# Minibinder design against a Bradymonadales IS200/IS605 family transposase

The binder covered a surface of this Bradymonadales transposase where histidine-bearing strands meet neighboring loops and a helical region rich in aromatic side chains. All structures and outcomes here were computed, and none was measured in an experiment.

Target sequence: MSYTRLRYHIVTATKYREPLLTPDVENVAYRVLRREAEALNAKISHIGGIEDHIHIIAAIPPTLAVSTFVGRVKTETTKALKRNFAHLDTFAWQAGFGAFTLNPNDMDGIIHYVLNQKNHHKKDDLWAPFERLG

Starting binder, a 90-residue helical miniprotein: SLKELLEELLSLIEEAKKNLEKLKDKEFKKKIKKVLKKIAKEAEKADKETKAFLQLVIEIAPLILHFNPGKSYVSEFSKFVEQAKKKVSQ

In silico complex, binder last:
Amino acid sequence: MSYTRLRYHIVTATKYREPLLTPDVENVAYRVLRREAEALNAKISHIGGIEDHIHIIAAIPPTLAVSTFVGRVKTETTKALKRNFAHLDTFAWQAGFGAFTLNPNDMDGIIHYVLNQKNHHKKDDLWAPFERLG
Amino acid sequence: SLKELLEELLSLIEEAKKNLEKLKDKEFKKKIKKVLKKIAKEAEKADKETKAFLQLVIEIAPLILHFNPGKSYVSEFSKFVEQAKKKVSQ
């Protein structure tokens, strides 16, 4: 038996950055993402995003490749969105994703960034946080 | 070009990886921000798939600059930028 503490920051977008994750769509997507993670013996602790991308913080078991996890949650979420929203019959995620292993010392900052995605984007670009630093 | 801009970004991130204190320097962060804005602009000219992938790179950059994560996270971001450069260069 092995002890593992494998946490990842994962980022992915809708295909072509189409702004399809409106609030009602987002609600369904986030619930399905969490449910499918549990089915894979993984746990999504935090999700945030805007209409064209999401950030996930997840604990993934050592027996499951990160790419397999991301592919499975994307597939099941796509099925659910198409089932629940008539206008999403062509919904797709982009191929690919970013995934980063997380040091415990970085967790608070990254969690804050993930949960505050909508605030980070309110000022019409990603650079708003930089203005407070400079 | 996108390739040249990603090379410039990678050079700056590698510099930060060697000395994380640079991520606290206002002028150094301005250099990174300038390159990222140029990348965002040039990405608008790319095909839709490439543009969408480059957005993931751009989405992580504020985290690097705002939250000053540790060396391992910065190193992984460097590898992510390398992947973006490879995709653009195909």

A script chose the swaps. Each variant was built on the running best and compared with it.

## 1. L56A

Binder L56, in helix 4, packed against target V11, T12, Q94 and F97. The alanine variant was inferior by the score and was dropped. It could not be placed on the target with confidence, probably because a methyl group cannot fill the largely nonpolar space that leucine occupied.

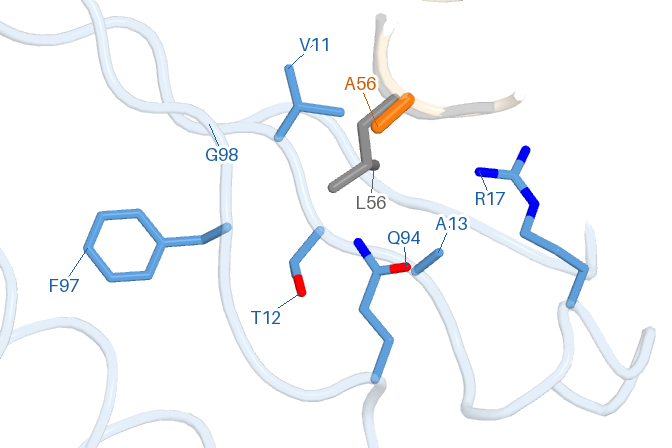
The L56A site near target V11, T12, Q94 and F97, with the old side chain gray, the new one orange and target residues blue. Here and below, any dashes link polar atoms that lie close in one sampled model; the discussion ignores those that don't recur across predictions.

## 2. I58W/H66K/S72K

In helix 4, I58 grazed target L126 and W127, and H66 grazed target F130; S72, in helix 5, only brushed target N103. The calculation strongly favored this variant, which became the running best.

W58 packed on target F130 and L133, K66 on L126, and K72 on T101. Binder E76 also gained packing and hydrogen bonds with T101. Longer side chains plausibly turned marginal contacts into useful ones, but no swap can be credited individually.

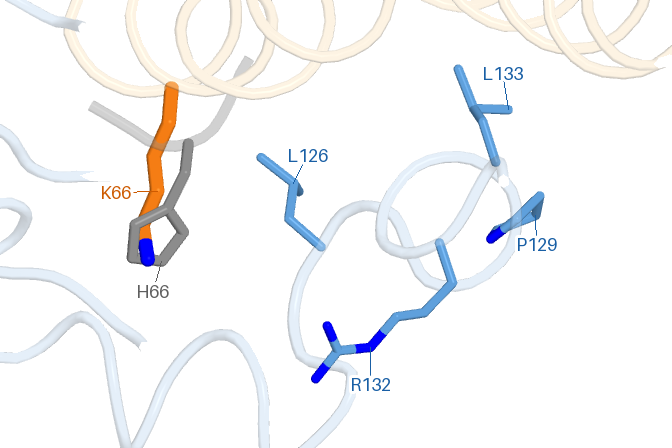
H66K beside target L126, P129, R132 and L133.

## 3. Y73V

Y73, in helix 5, hydrogen-bonded to target H9 and lay against F100, L102 and I110. Valine was predicted to be highly damaging and was not kept. It made only a glancing contact with target T101, suggesting that this site needs tyrosine's reach, whether for ring packing, the hydroxyl bond or both.

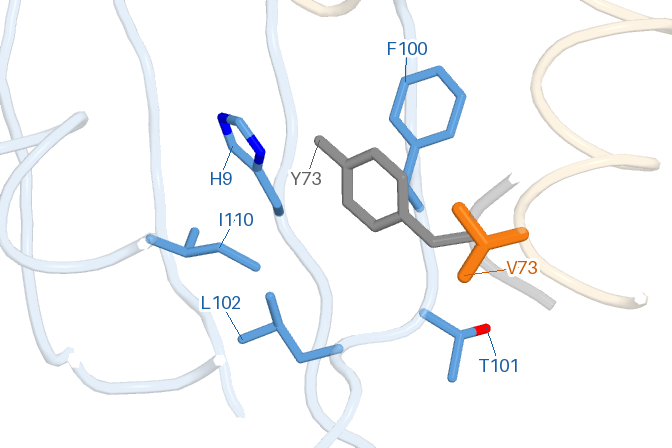
Y73V among target H9, F100, L102 and I110.

## 4. E59K

E59, in helix 4, formed a salt bridge with target R17, hydrogen-bonded to H53, H55, Y113 and H121, and packed on V11. The lysine variant was far inferior by the score and was discarded. No reliable bound arrangement emerged. A positive charge likely sits poorly beside arginine, and lysine cannot accept hydrogen bonds as a carboxylate does.

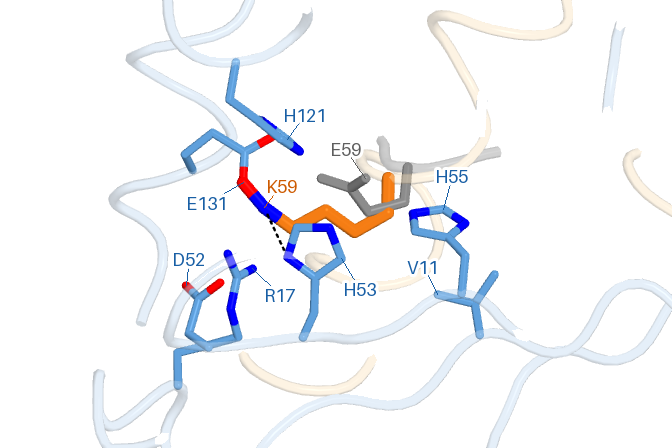
E59K near target R17, H53, H55 and H121.

## 5. K51R

K51, in helix 4, rested against target L133. Arginine was predicted to be tolerated, with essentially no change, and the running best kept lysine. R51 had no lasting target contact, so the original one probably contributed little.

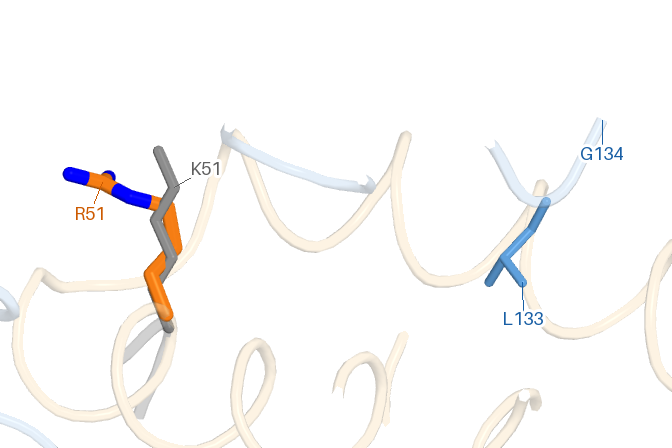
K51R next to target L133 and G134.

## 6. A16V

Binder A16, in helix 1, had no persistent contact with the target. Valine was predicted to be advantageous and joined the running best. It also stayed off the interface, although binder W58 gained packing on target L126. An effect on the binder's own packing is possible, but the contacts do not establish a cause.

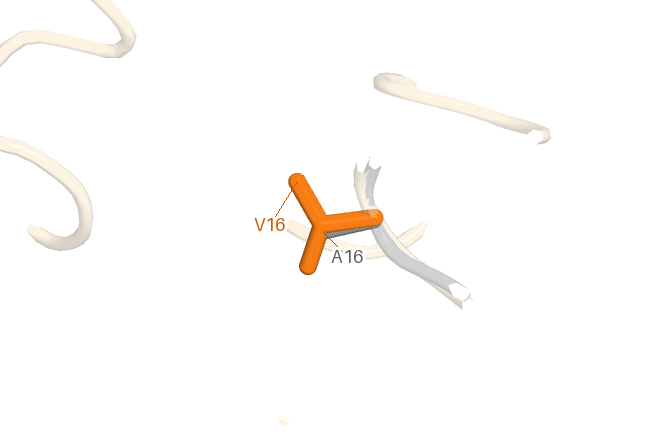
A16V, with no target residue close enough to be drawn.

## 7. F53Y/Q55V/F77W

In helix 4, F53 skimmed target Q94 and Q55 lay against R17 and L126; F77, in helix 5, packed on target F100. The combination was strongly disfavored by the calculation and was set aside.

Y53 packed on target Q94 and V55 on A13, R17 and H53, while W77 hardly reached F100. Binder I60 lost target V11, and E76 lost its bond to the T101 backbone. The new contacts may not have repaid this loosening along the strands, though the responsible swap is unclear.

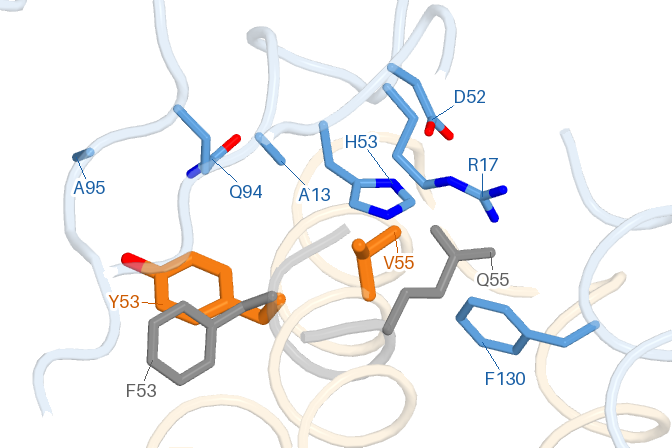
Q55V and F53Y near target A13, R17, H53 and Q94.

## 8. K37I/L56E/E59S

K37, in helix 3, leaned on target W127. Binder L56 covered target V11 and T12, and E59 bonded to H53, H55, Y113 and H121. This variant was far inferior by the score and went no further.

Its placement on the target was uncertain. Putting a charge on a nonpolar patch while removing the carboxylate from the histidines could explain the loss, in keeping with variants 1 and 4, but the swaps were not separated.

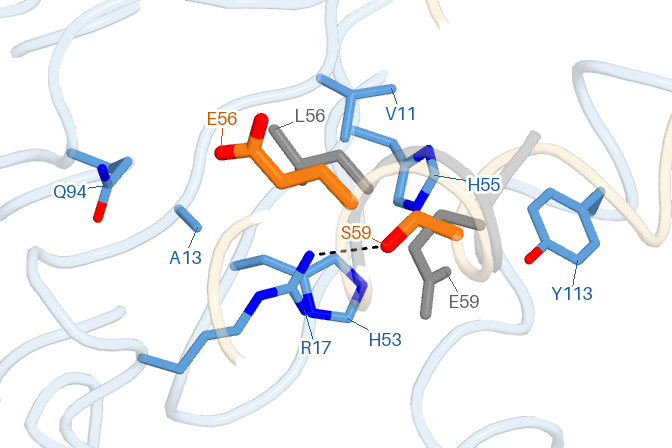
E59S and L56E near target V11, R17, H53 and H55.

## 9. K33R

K33, in helix 3, made a marginal contact with target G134. The calculation disfavored arginine, so lysine stayed. R33 found no stable partner, and binder W58 traded target L126 for W127. These small changes offer no clear explanation.

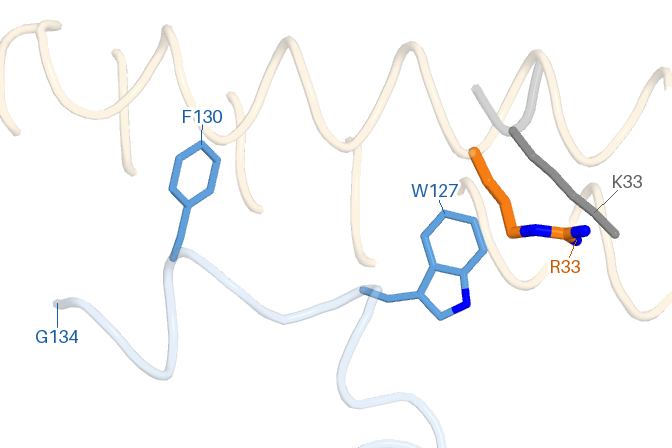
K33R near target W127, F130 and G134.

## 10. E59D

In the running best, E59 packed on target V11 and hydrogen-bonded to H53, H55, Y113 and H121. Aspartate was superior by the score and was carried forward.

D59 kept the V11 packing, the H53 bond and the backbone bond with Y113, and formed a salt bridge with target R17. The H55 and H121 bonds disappeared, but binder A52 gained a backbone hydrogen bond with target Q94, F53 reached G96, and L36 reached W127. The shorter acid may have let helix 4 settle more comfortably while preserving its charge.

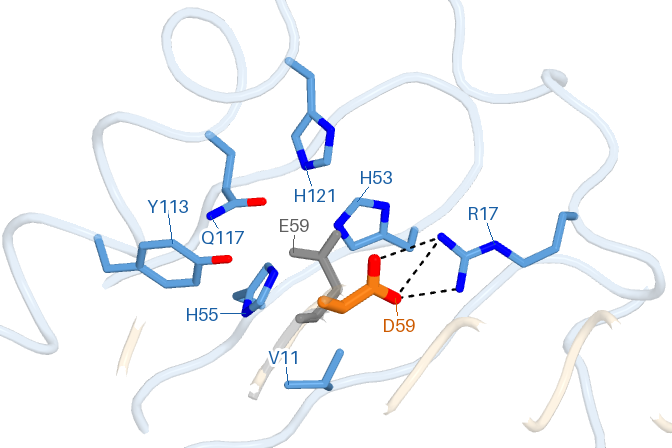
E59D among target V11, R17, H53, H55 and Y113.

## 11. E49D/L65I/P69Q

In helix 4, E49 brushed target Y16 and L65 packed on F130 and L133. P69, in the following loop, sat on target I110. Together the swaps were predicted to be very damaging, and none was retained.

D49 hydrogen-bonded to target Q94, but I65 kept only L133, and Q69 merely skimmed D106, G109 and I110. Reduced nonpolar coverage and the loss of a loop-stiffening proline are both possible causes.

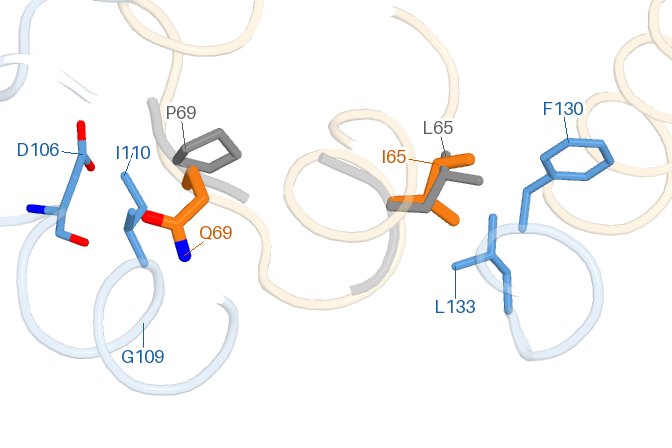
P69Q and L65I near target D106, I110, F130 and L133.

## 12. A52L/L56Y/I60V

Along helix 4, A52 touched target Y16 and R17 and made a backbone bond with Q94. L56 packed on target V11, T12 and F97, and I60 on V11 and F100. The calculation heavily disfavored the variant, leaving the running best unchanged.

The binder shifted on the target. Y56 added a hydrogen bond to the target A13 backbone, but the Q94 bond at L52 was gone and V60 no longer reached V11. This closely fitted face may not accommodate so much redistribution of bulk.

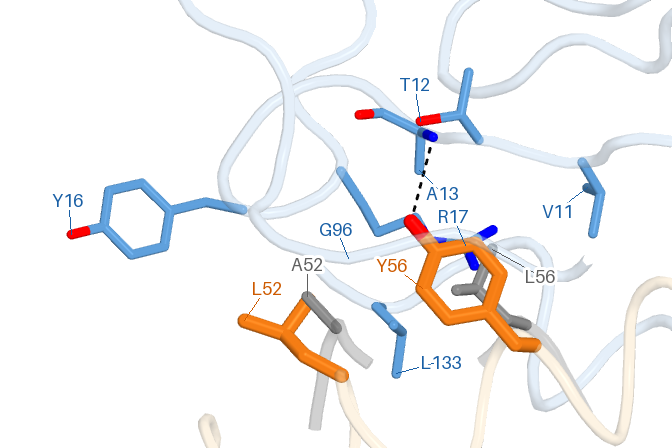
L56Y and A52L near target V11, A13, Y16 and R17.

## 13. F53Y

Binder F53 now lay against target G96. Tyrosine alone was inferior by the score and was not adopted. Y53 only grazed target Q94, while binder A52 lost its Q94 bond and L56 lost F97. The added hydroxyl may have hindered close approach to this loop, which could also have contributed in variant 7.

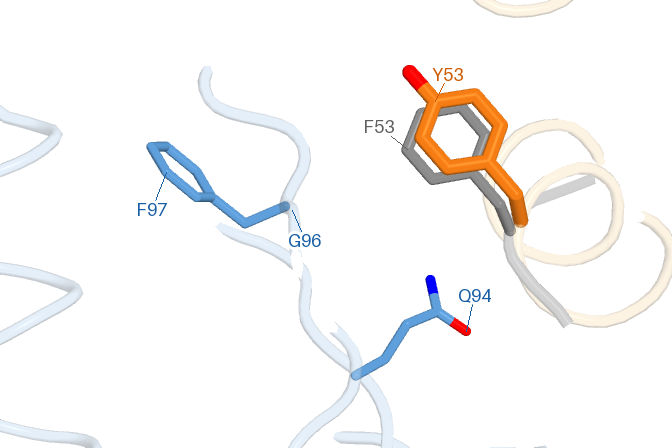
F53Y beside target Q94, G96 and F97.

## 14. F67L

F67, in helix 4, covered target G109, H112 and Y113. Leucine was about equal by the score, and the running best retained phenylalanine. L67 packed on target G109 and I110, and binder G70 gained a backbone bond with D106, while helix 3 lost contacts with W127 and F130. An aromatic ring appeared dispensable here when another hydrophobic group replaced it.

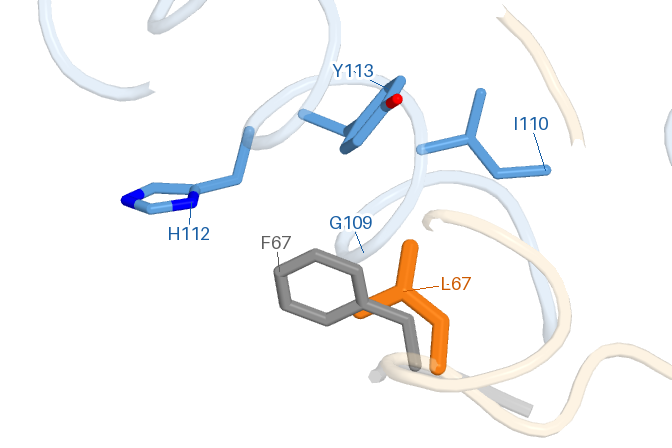
F67L beside target G109, I110, H112 and Y113.

## 15. D59Y

Binder D59 paired with target R17, hydrogen-bonded to H53 and packed on V11. Tyrosine was predicted to be severely damaging, so aspartate remained. Y59 packed on target V11, H53 and H121 and hydrogen-bonded to R17, but the salt bridge and the H53 bond were lost. As with the earlier swaps at this position, the result suggests a need for negative charge.

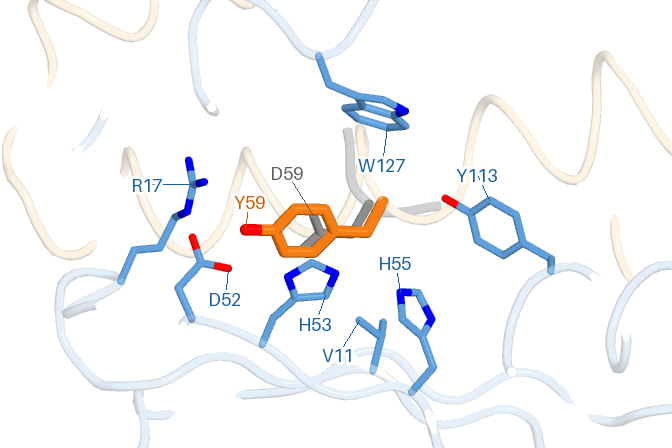
D59Y among target V11, R17, H53 and H55.

## 16. F80H

F80, in helix 5, packed on target G98 and F100. Histidine was strongly disfavored by the calculation and was left out. H80 touched the same residues, yet the binder moved and helix 3 lost contacts with target W127 and F130. The smaller, more polar ring probably suited this nonpolar patch less well.

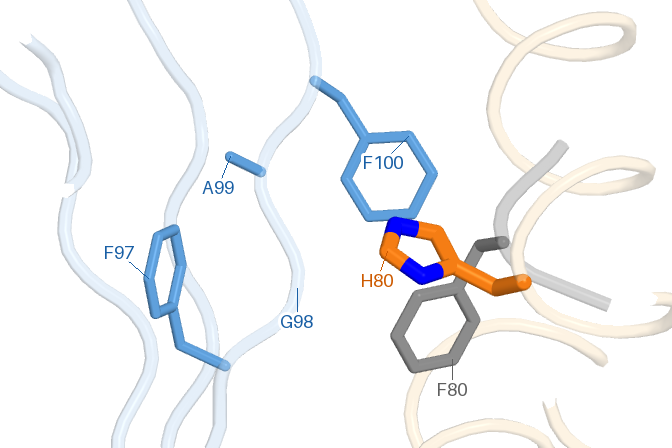
F80H beside target F97, G98, A99 and F100.

## The resulting design

The best design overall came from variant 10 and carried A16V/I58W/E59D/H66K/S72K. It was far superior to the start by the score, with a confidently predicted interface.

Final binder: SLKELLEELLSLIEEVKKNLEKLKDKEFKKKIKKVLKKIAKEAEKADKETKAFLQLVWDIAPLILKFNPGKKYVSEFSKFVEQAKKKVSQ

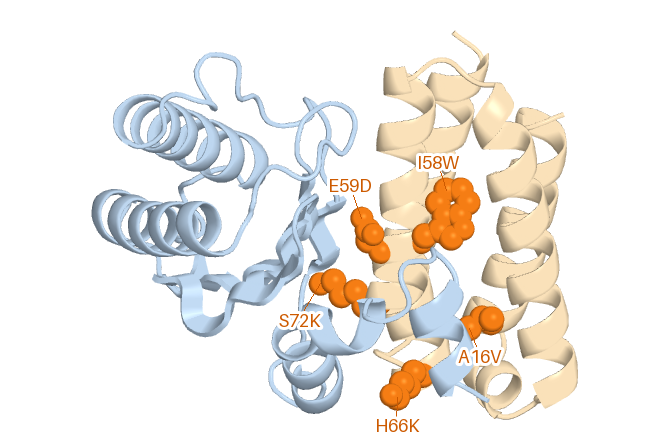
The whole final complex, with the target pale blue, the binder pale orange and side chains that differ from the start as orange spheres.

## What this target wants from a binder

The predictions favor an acid at binder position 59, preferably aspartate, facing target R17 and H53. Around it they favor closely fitted hydrophobic groups: L56 on target V11, T12 and F97, and F53 on G96. From helix 5, they favor Y73 reaching target H9, F100, L102 and I110, and F80 covering G98 and F100.

In the final model, binder W58 covered target L126, W127 and F130, K66 touched L133, and K72 and E76 engaged T101. Those three swaps were favored only as a group. V16 was favored without touching the target, while positions 51 and 67 tolerated conservative swaps.

The calculations argue against lysine or tyrosine at binder position 59, small side chains at 56 or 73, more polar rings at 53 or 80, and arginine at 33. A new hydrogen bond alone was no assurance of better predicted binding when established packing or charge pairing was lost.